Engineer: The target is a 2EXR domain-containing protein from Pleosporales: MTVEPRTVNAELTHQTPTDREYYLISSTLVPAVLQACREAQNHGLYQKAFSELAVHGHGAQYVWVDFATDTIDIGESMFDSFKPVASSIQHLRFAREMQAEWFYHTEVEDVKYFVNAKEIWVVPLDGLFSCVGATEEHYWPCGDESVFFIDPDNRERVFRGPDGEDEIDTMYGPKEGMSR

The starting nanobody, numbered sequentially along its chain, is: QVQLVESGGGLVQAGGSLRLSCAASGNISNVYYVGWYRQTPGSQRELVATIKMSPDEEAGNTNYVDSVKGRFTISGDNAKNTVYLQMSSLKPEDTAVYYCNLHQFDPDIGKQQEYWGQGTQVTVSS

Predicted structure:
Amino acid sequence: MTVEPRTVNAELTHQTPTDREYYLISSTLVPAVLQACREAQNHGLYQKAFSELAVHGHGAQYVWVDFATDTIDIGESMFDSFKPVASSIQHLRFAREMQAEWFYHTEVEDVKYFVNAKEIWVVPLDGLFSCVGATEEHYWPCGDESVFFIDPDNRERVFRGPDGEDEIDTMYGPKEGMSR
Amino acid sequence: QVQLVESGGGLVQAGGSLRLSCAASGNISNVYYVGWYRQTPGSQRELVATIKMSPDEEAGNTNYVDSVKGRFTISGDNAKNTVYLQMSSLKPEDTAVYYCNLHQFDPDIGKQQEYWGQGTQVTVSS
Repeated sequence: MTVEPRTVNAELTHQTPTDREYYLISSTLVPAVLQACREAQNHGLYQKAFSELAVHGHGAQYVWVDFATDTIDIGESMFDSFKPVASSIQHLRFAREMQAEWFYHTEVEDVKYFVNAKEIWVVPLDGLFSCVGATEEHYWPCGDESVFFIDPDNRERVFRGPDGEDEIDTMYGPKEGMSR
Repeated sequence: QVQLVESGGGLVQAGGSLRLSCAASGNISNVYYVGWYRQTPGSQRELVATIKMSPDEEAGNTNYVDSVKGRFTISGDNAKNTVYLQMSSLKPEDTAVYYCNLHQFDPDIGKQQEYWGQGTQVTVSS
């Protein structure tokens, strides 16, 4: 029985506006193989993860994950909130306005917590062109060639690393002779 | 749901100092990011400095644009949800309306949310 790659959503939320503690939620269903087969659960094809982020009695206590194959999609959740479990994540996905000043100058530095990331998948909410220069401008623990940019208007279209940035720049950049 | 109030602006001679404050109230998350921006008439707002606010780190991660490095210091007080901009060695070109900006994650809608203050005038005379 093989484990199929999937994207696992893992986000933090709070119960009320005045609650300063976040708790774990996930919209990703438990893998069908775990629901249908006790042997898959007993043989450890998936593991219970993110319990460090759980709050007793609130939300999910863990999420079933295969860290070797599953892409962990944190959406717009803060990188800092995942610091306790960041070293377990090998395939990270997140969504940001890449040129927003708060991200570009400050939050992006927290990507360093994902020390074991093999791949980082970026959904640029301010458009693909916002990704040009990203591998040169920021530190990526997985290495520049393992950063992927997903077209926010066509999630099947993906650009890889510095060559992918050059391709984006060619498609969407200023034409020859235009002022910067 | 979040309100930002800037204070501390005013008139100062070149070479002088001012301390701006940005007080945040309402539903403030444990981790959020504050930026100081400035704007002159007829120009776009420009970034001045940013800080990460977190209860786990007193010194916060900070960043500055080149034109203010060494002259301005951004800092925060997590207990009061207040961010400061200490401005020193002020120059006439620092004259602007200064705005604070706050970004936090809003779990109710699953998105980052942005809030702006009303601004405070800083005028540096030559």

Analyst: All structures and binding outcomes here are computed, not measured.

Engineer: How do P107M and K111H alter the way the binder recognises the target?

Analyst: Predicted recognition worsens, so the start remains the parent. Binder P107 rests against target T13, H14 and Y22, whereas methionine keeps T13 and trades the two rings for L12. The shorter histidine at 111 hardly reaches target E76. Either loss could matter.

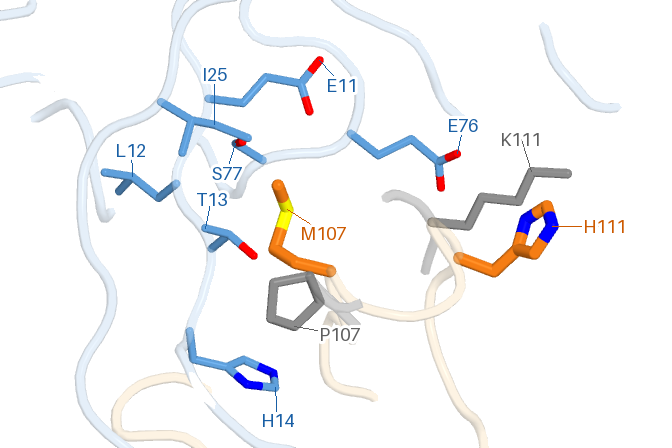
P107M and K111H near target T13, H14 and E76, with old side chains gray, new ones orange and target residues blue. Throughout, dashed lines are the polar contacts of just the one model drawn; the description keeps to bonds found in a majority of the models.

Engineer: What would you anticipate for binding with S29T and S54D?

Analyst: A large predicted decline. Binder residue 29 exchanges its hydrogen bond to target Y22 for packing, and its backbone bonds to target R20. Binder S54 only grazes target D80, but aspartate puts a like charge beside it, a plausible source of repulsion.

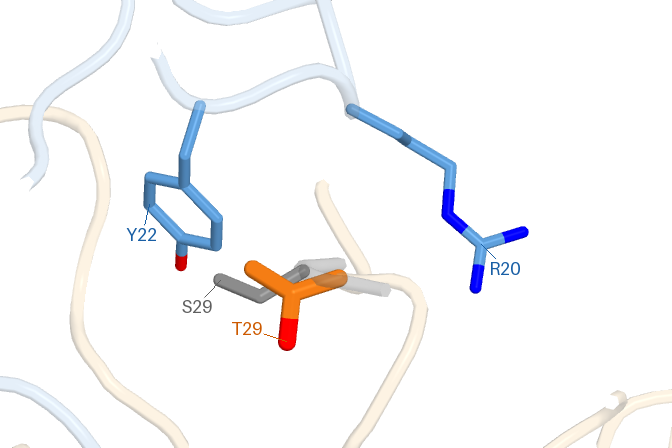
S29T beside target R20 and Y22.

Engineer: Where does a variant with H103F and G110N stand relative to the parent?

Analyst: Far behind in predicted binding. Binder H103 lies against target W102 and hydrogen-bonds to it, while binder G110 skims target E76. The variant cannot be placed reliably on the target, so there are no new contacts to explain the drop.

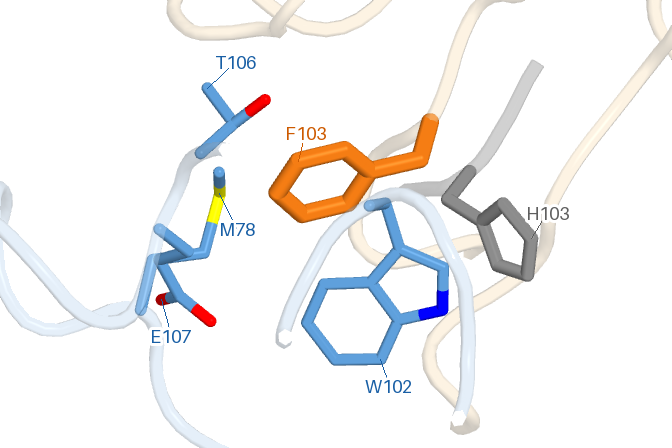
H103F with target M78, W102, T106 and E107.

Engineer: Do T50P and S54W make a weaker or stronger partner?

Analyst: Much weaker, the prediction suggests. Proline lacks threonine's hydroxyl, and binder position 50 loses its hydrogen bond to target T106. Binder N63 also comes away from target H105, perhaps because proline distorts the local backbone. The new tryptophan does lean on target D80, but the pair is dropped.

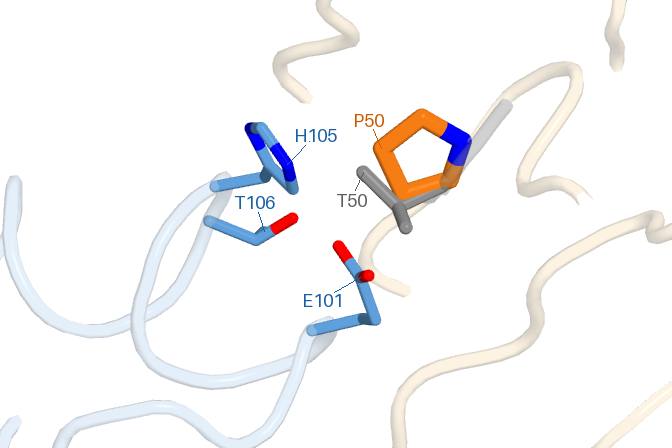
T50P near target E101, H105 and T106.

Engineer: What do V31L and F105L do to the strength of the complex?

Analyst: They are predicted to strengthen it, and both enter the parent. The longer L31 keeps target D80 and reaches target M78, a good nonpolar match. Binder residue 105 keeps M78 but moves from target E76 and S77 to T13 and Y22, bonding to Y22 through its backbone. Binder K111 also gains a salt bridge to target E76. This step cannot separate the swaps.

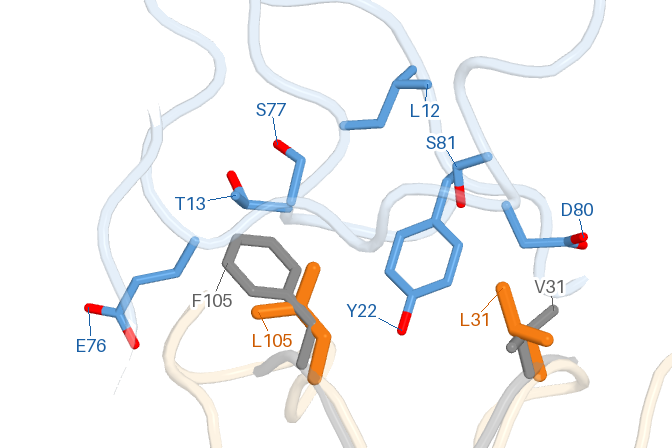
V31L and F105L among target T13, Y22, E76, S77 and D80.

Engineer: How does recognition change with D106S and K111F?

Analyst: It is predicted to worsen sharply. Binder residue 106 only brushes target T13, before and after. Phenylalanine at 111 gives up the salt bridge to target E76 and finds no lasting partner, and binder P107 leaves target Q15. The lost charge pairing is a likely contributor.

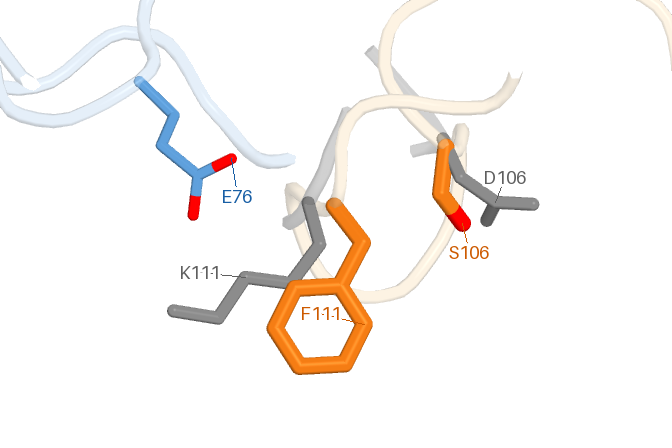
D106S and K111F, with target E76.

Engineer: What should I expect from L105Q and G110S?

Analyst: A steep decline in computed binding, despite new hydrogen bonds. Binder Q105 keeps leucine's neighbours but bonds to the backbone of target E76 instead of to Y22. Binder S110 bonds to target T13 and H14, while binder K111 loses its salt bridge. The new polar groups may not repay the cost of shedding water.

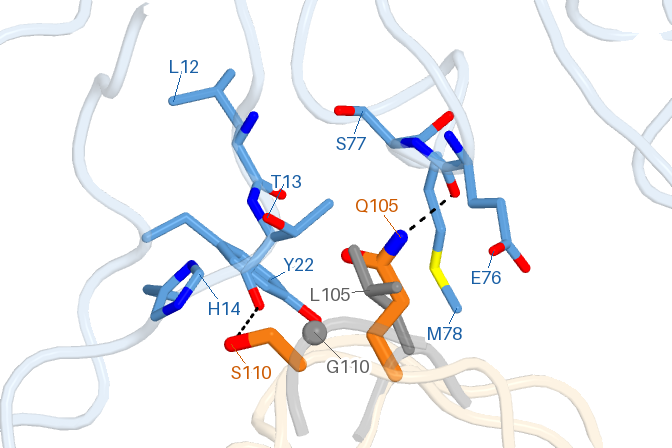
L105Q and G110S with target T13, H14, Y22, E76 and M78.

Engineer: Where do S29W and L105F put the binder against the parent?

Analyst: Ahead in predicted binding, making this the new parent. Binder S29 hydrogen-bonds to target Q15 and Y22, whereas tryptophan spreads across target H14, R20, E21 and Y22. Its broad ring plausibly suits that loop, and binder N27 and N30 gain contacts with R20 too. The restored F105 meets target L12, Y22, E76 and S77, keeping the backbone bond to Y22. Either swap could contribute.

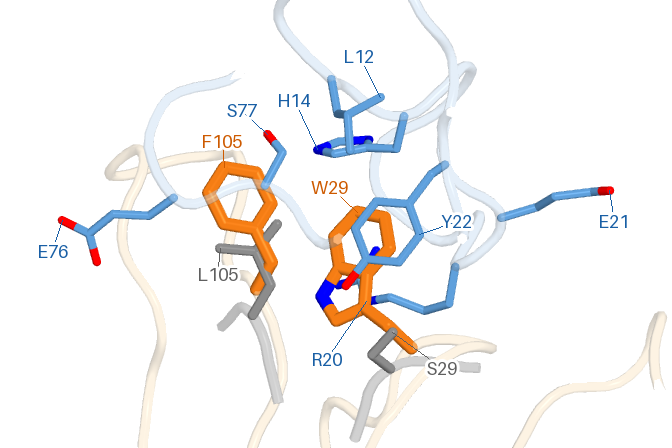
S29W and L105F among target H14, R20, E21, Y22, E76 and S77.

Engineer: Is the binder a weaker or stronger partner with W29S and F105Y?

Analyst: Weaker, by prediction. Serine regains a hydrogen bond to target Y22 but covers much less of the loop, and binder N30 loses its backbone bond to target R20. Tyrosine at 105 adds a hydrogen bond to target S77 but no longer nestles against target L12 or Y22. Lost packing may outweigh the new bonds.

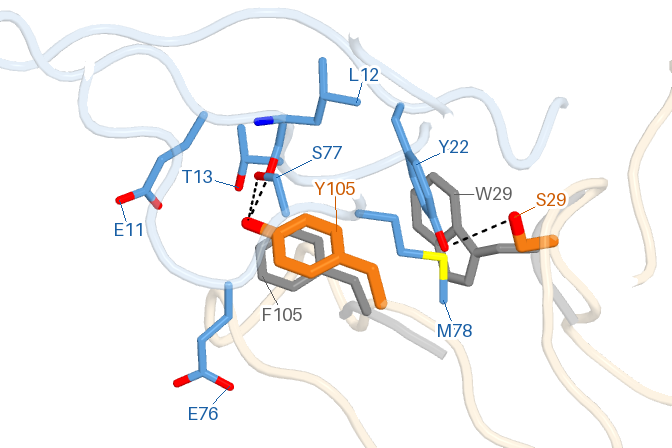
W29S and F105Y near target L12, Y22, E76 and S77.

Engineer: How do L31R and K111R affect the strength of the complex?

Analyst: They weaken the modelled complex, although the arginines form salt bridges to target D80 and E76, respectively. Binder R31 touches target S81 but abandons M78, and binder W29 and N30 lose contacts with target E21 and R20. Nonpolar fit at 31 may be worth more than an added charge pair.

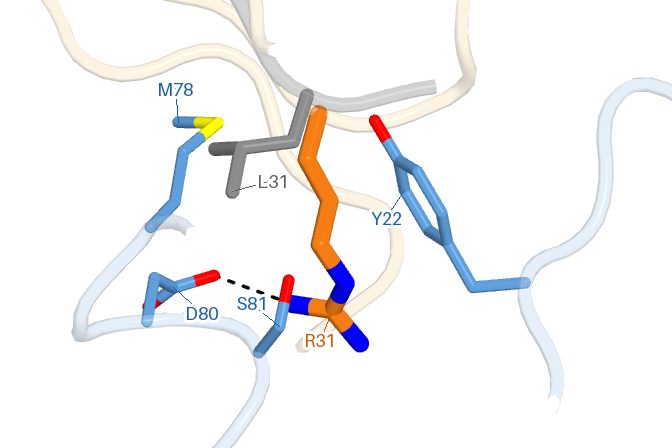
L31R with target Y22, M78, D80 and S81.

Engineer: What happens to recognition with I28M and F105L?

Analyst: It gets much worse in the prediction. Binder I28 grazes target R20, while methionine holds no stable contact. L105 again sits against target T13, Y22 and M78, now without the backbone bond. The binder shifts, its N27 leaving target R20 and its W29 leaving target H14. Leucine at 105 features in an earlier gain, so its effect may depend on its neighbours, or M28 may be responsible.

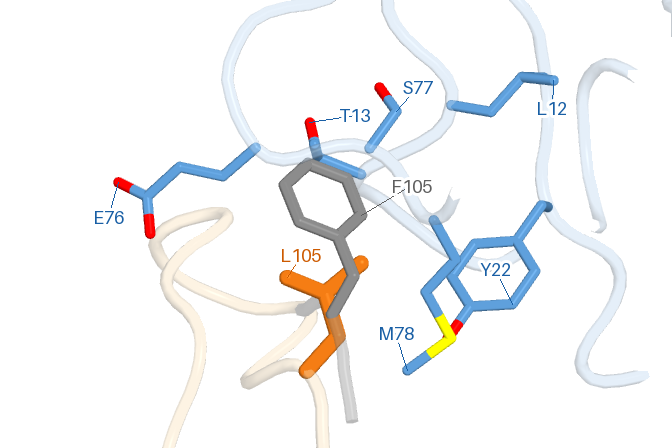
F105L among target T13, Y22, E76, S77 and M78.

Engineer: If I try Y33S and F105I, what outcome do you anticipate?

Analyst: A large fall in predicted binding. Binder Y33 touches target M78, W102, T106 and E107 and hydrogen-bonds to target D110, a span serine is probably too small to cover. Isoleucine at 105 removes the ring beside target Y22, E76 and S77. No dependable bound arrangement emerges, so this reasoning rests on the parent alone.

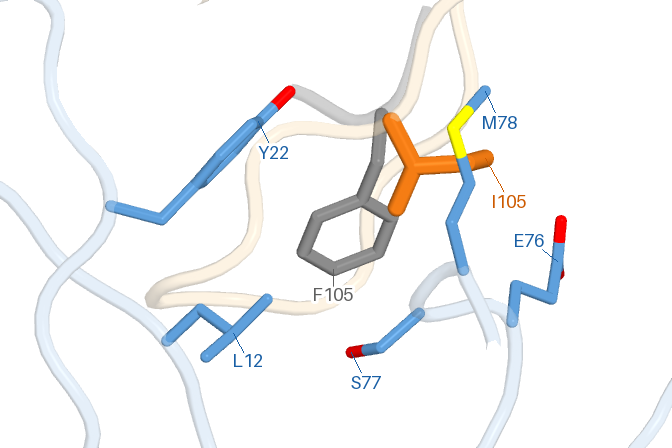
F105I, laid onto the parent's pose, near target L12, Y22, E76 and S77.

Engineer: How does a variant with L31I and H103N compare with the parent?

Analyst: Its predicted binding is far behind, and the local contacts don't explain why. Binder I31 still meets target M78 and D80, and binder N103 still touches and hydrogen-bonds to target W102. Elsewhere, binder N27, W29 and L47 lose packing with target R20, E21 and E101, respectively.

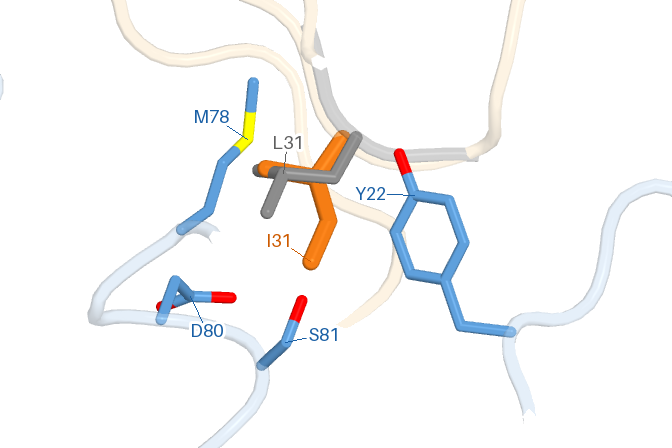
L31I beside target Y22, M78, D80 and S81.

Engineer: Is a variant with Y33K and G110A a stronger or weaker partner?

Analyst: Much weaker, as modelled. Binder K33 makes a salt bridge to target D110 and keeps target M78 and W102, but loses T106 and E107. Binder T50 also loses its hydrogen bond to target T106. Alanine, like glycine, scarcely meets target E76. Charge may be a poor substitute for tyrosine's ring, though losing glycine could also strain the binder's loop.

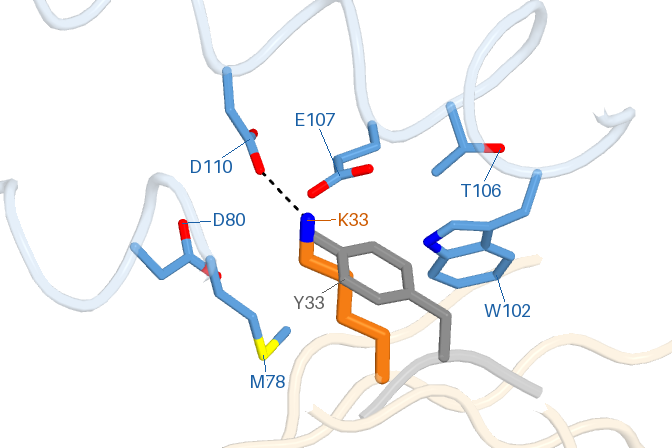
Y33K among target M78, W102, T106, E107 and D110.

Engineer: What do W29F and P107S do to the complex?

Analyst: They are predicted to weaken it greatly. The smaller ring at binder position 29 keeps target H14 and Y22 but loses R20 and E21, and binder N27 also lets go of R20. Serine at 107 hydrogen-bonds to target T13 and H14 but gives up proline's contacts with target L12 and Y22. Reduced coverage and a floppier binder loop are both plausible causes.

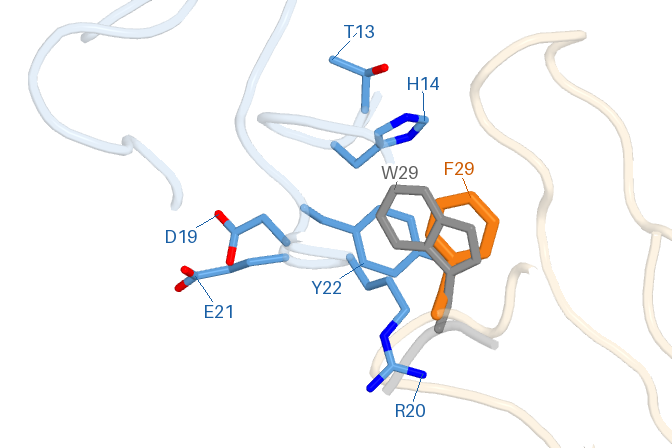
W29F with target H14, R20, E21 and Y22.

Engineer: How do H103V and Q112I alter recognition?

Analyst: Predicted recognition improves, and both swaps are kept. Binder V103 stays against target W102 without histidine's hydrogen bond. Binder I112 loses glutamine's side-chain bond to target E76 but keeps the one from its own backbone, and fits against target E76, R96 and W102. Together, these branched nonpolar side chains may suit the tryptophan ring better than the polar pair.

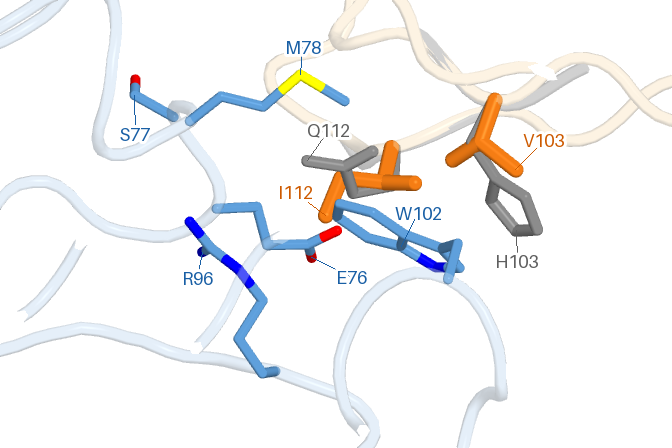
H103V and Q112I near target E76, R96 and W102.

Engineer: Which design is best overall?

Analyst: That one, carrying S29W, V31L, H103V and Q112I. It is predicted to bind far better than the start, with a confidently modelled interface: QVQLVESGGGLVQAGGSLRLSCAASGNIWNLYYVGWYRQTPGSQRELVATIKMSPDEEAGNTNYVDSVKGRFTISGDNAKNTVYLQMSSLKPEDTAVYYCNLVQFDPDIGKIQEYWGQGTQVTVSS

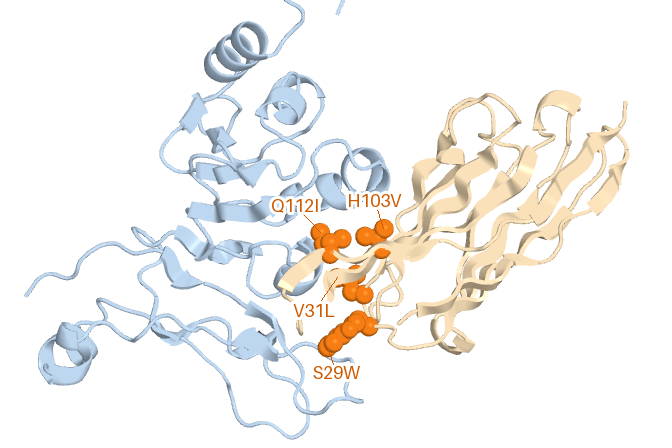
The whole final complex, with the target pale blue, the binder pale orange and side chains that differ from the start as orange spheres.

Engineer: What does this target want from a binder?

Analyst: The predictions favor broad aromatic and nonpolar contact, though paired swaps make each preference an inference. In the binder's CDR1, that means tryptophan at 29 over target H14, R20 and Y22, leucine at 31 against target M78, and tyrosine at 33 spanning target M78, W102 and D110. In CDR3, they favor valine at 103 with isoleucine at 112 around target W102, and phenylalanine at 105 and proline at 107 near target Y22.

The favored design also keeps polar anchors: binder T50 bonds to target T106, binder K52 pairs with target D80 and D110, and binder K111 lies against target E76.

The predictions argue against shrinking the rings at binder positions 29 and 33, putting proline at 50 or a polar residue at 105, and placing an acid beside target D80. Every variant replacing binder G110 also fares badly. Avoid trading packing for extra hydrogen bonds or salt bridges, since that exchange repeatedly accompanies weaker predicted binding.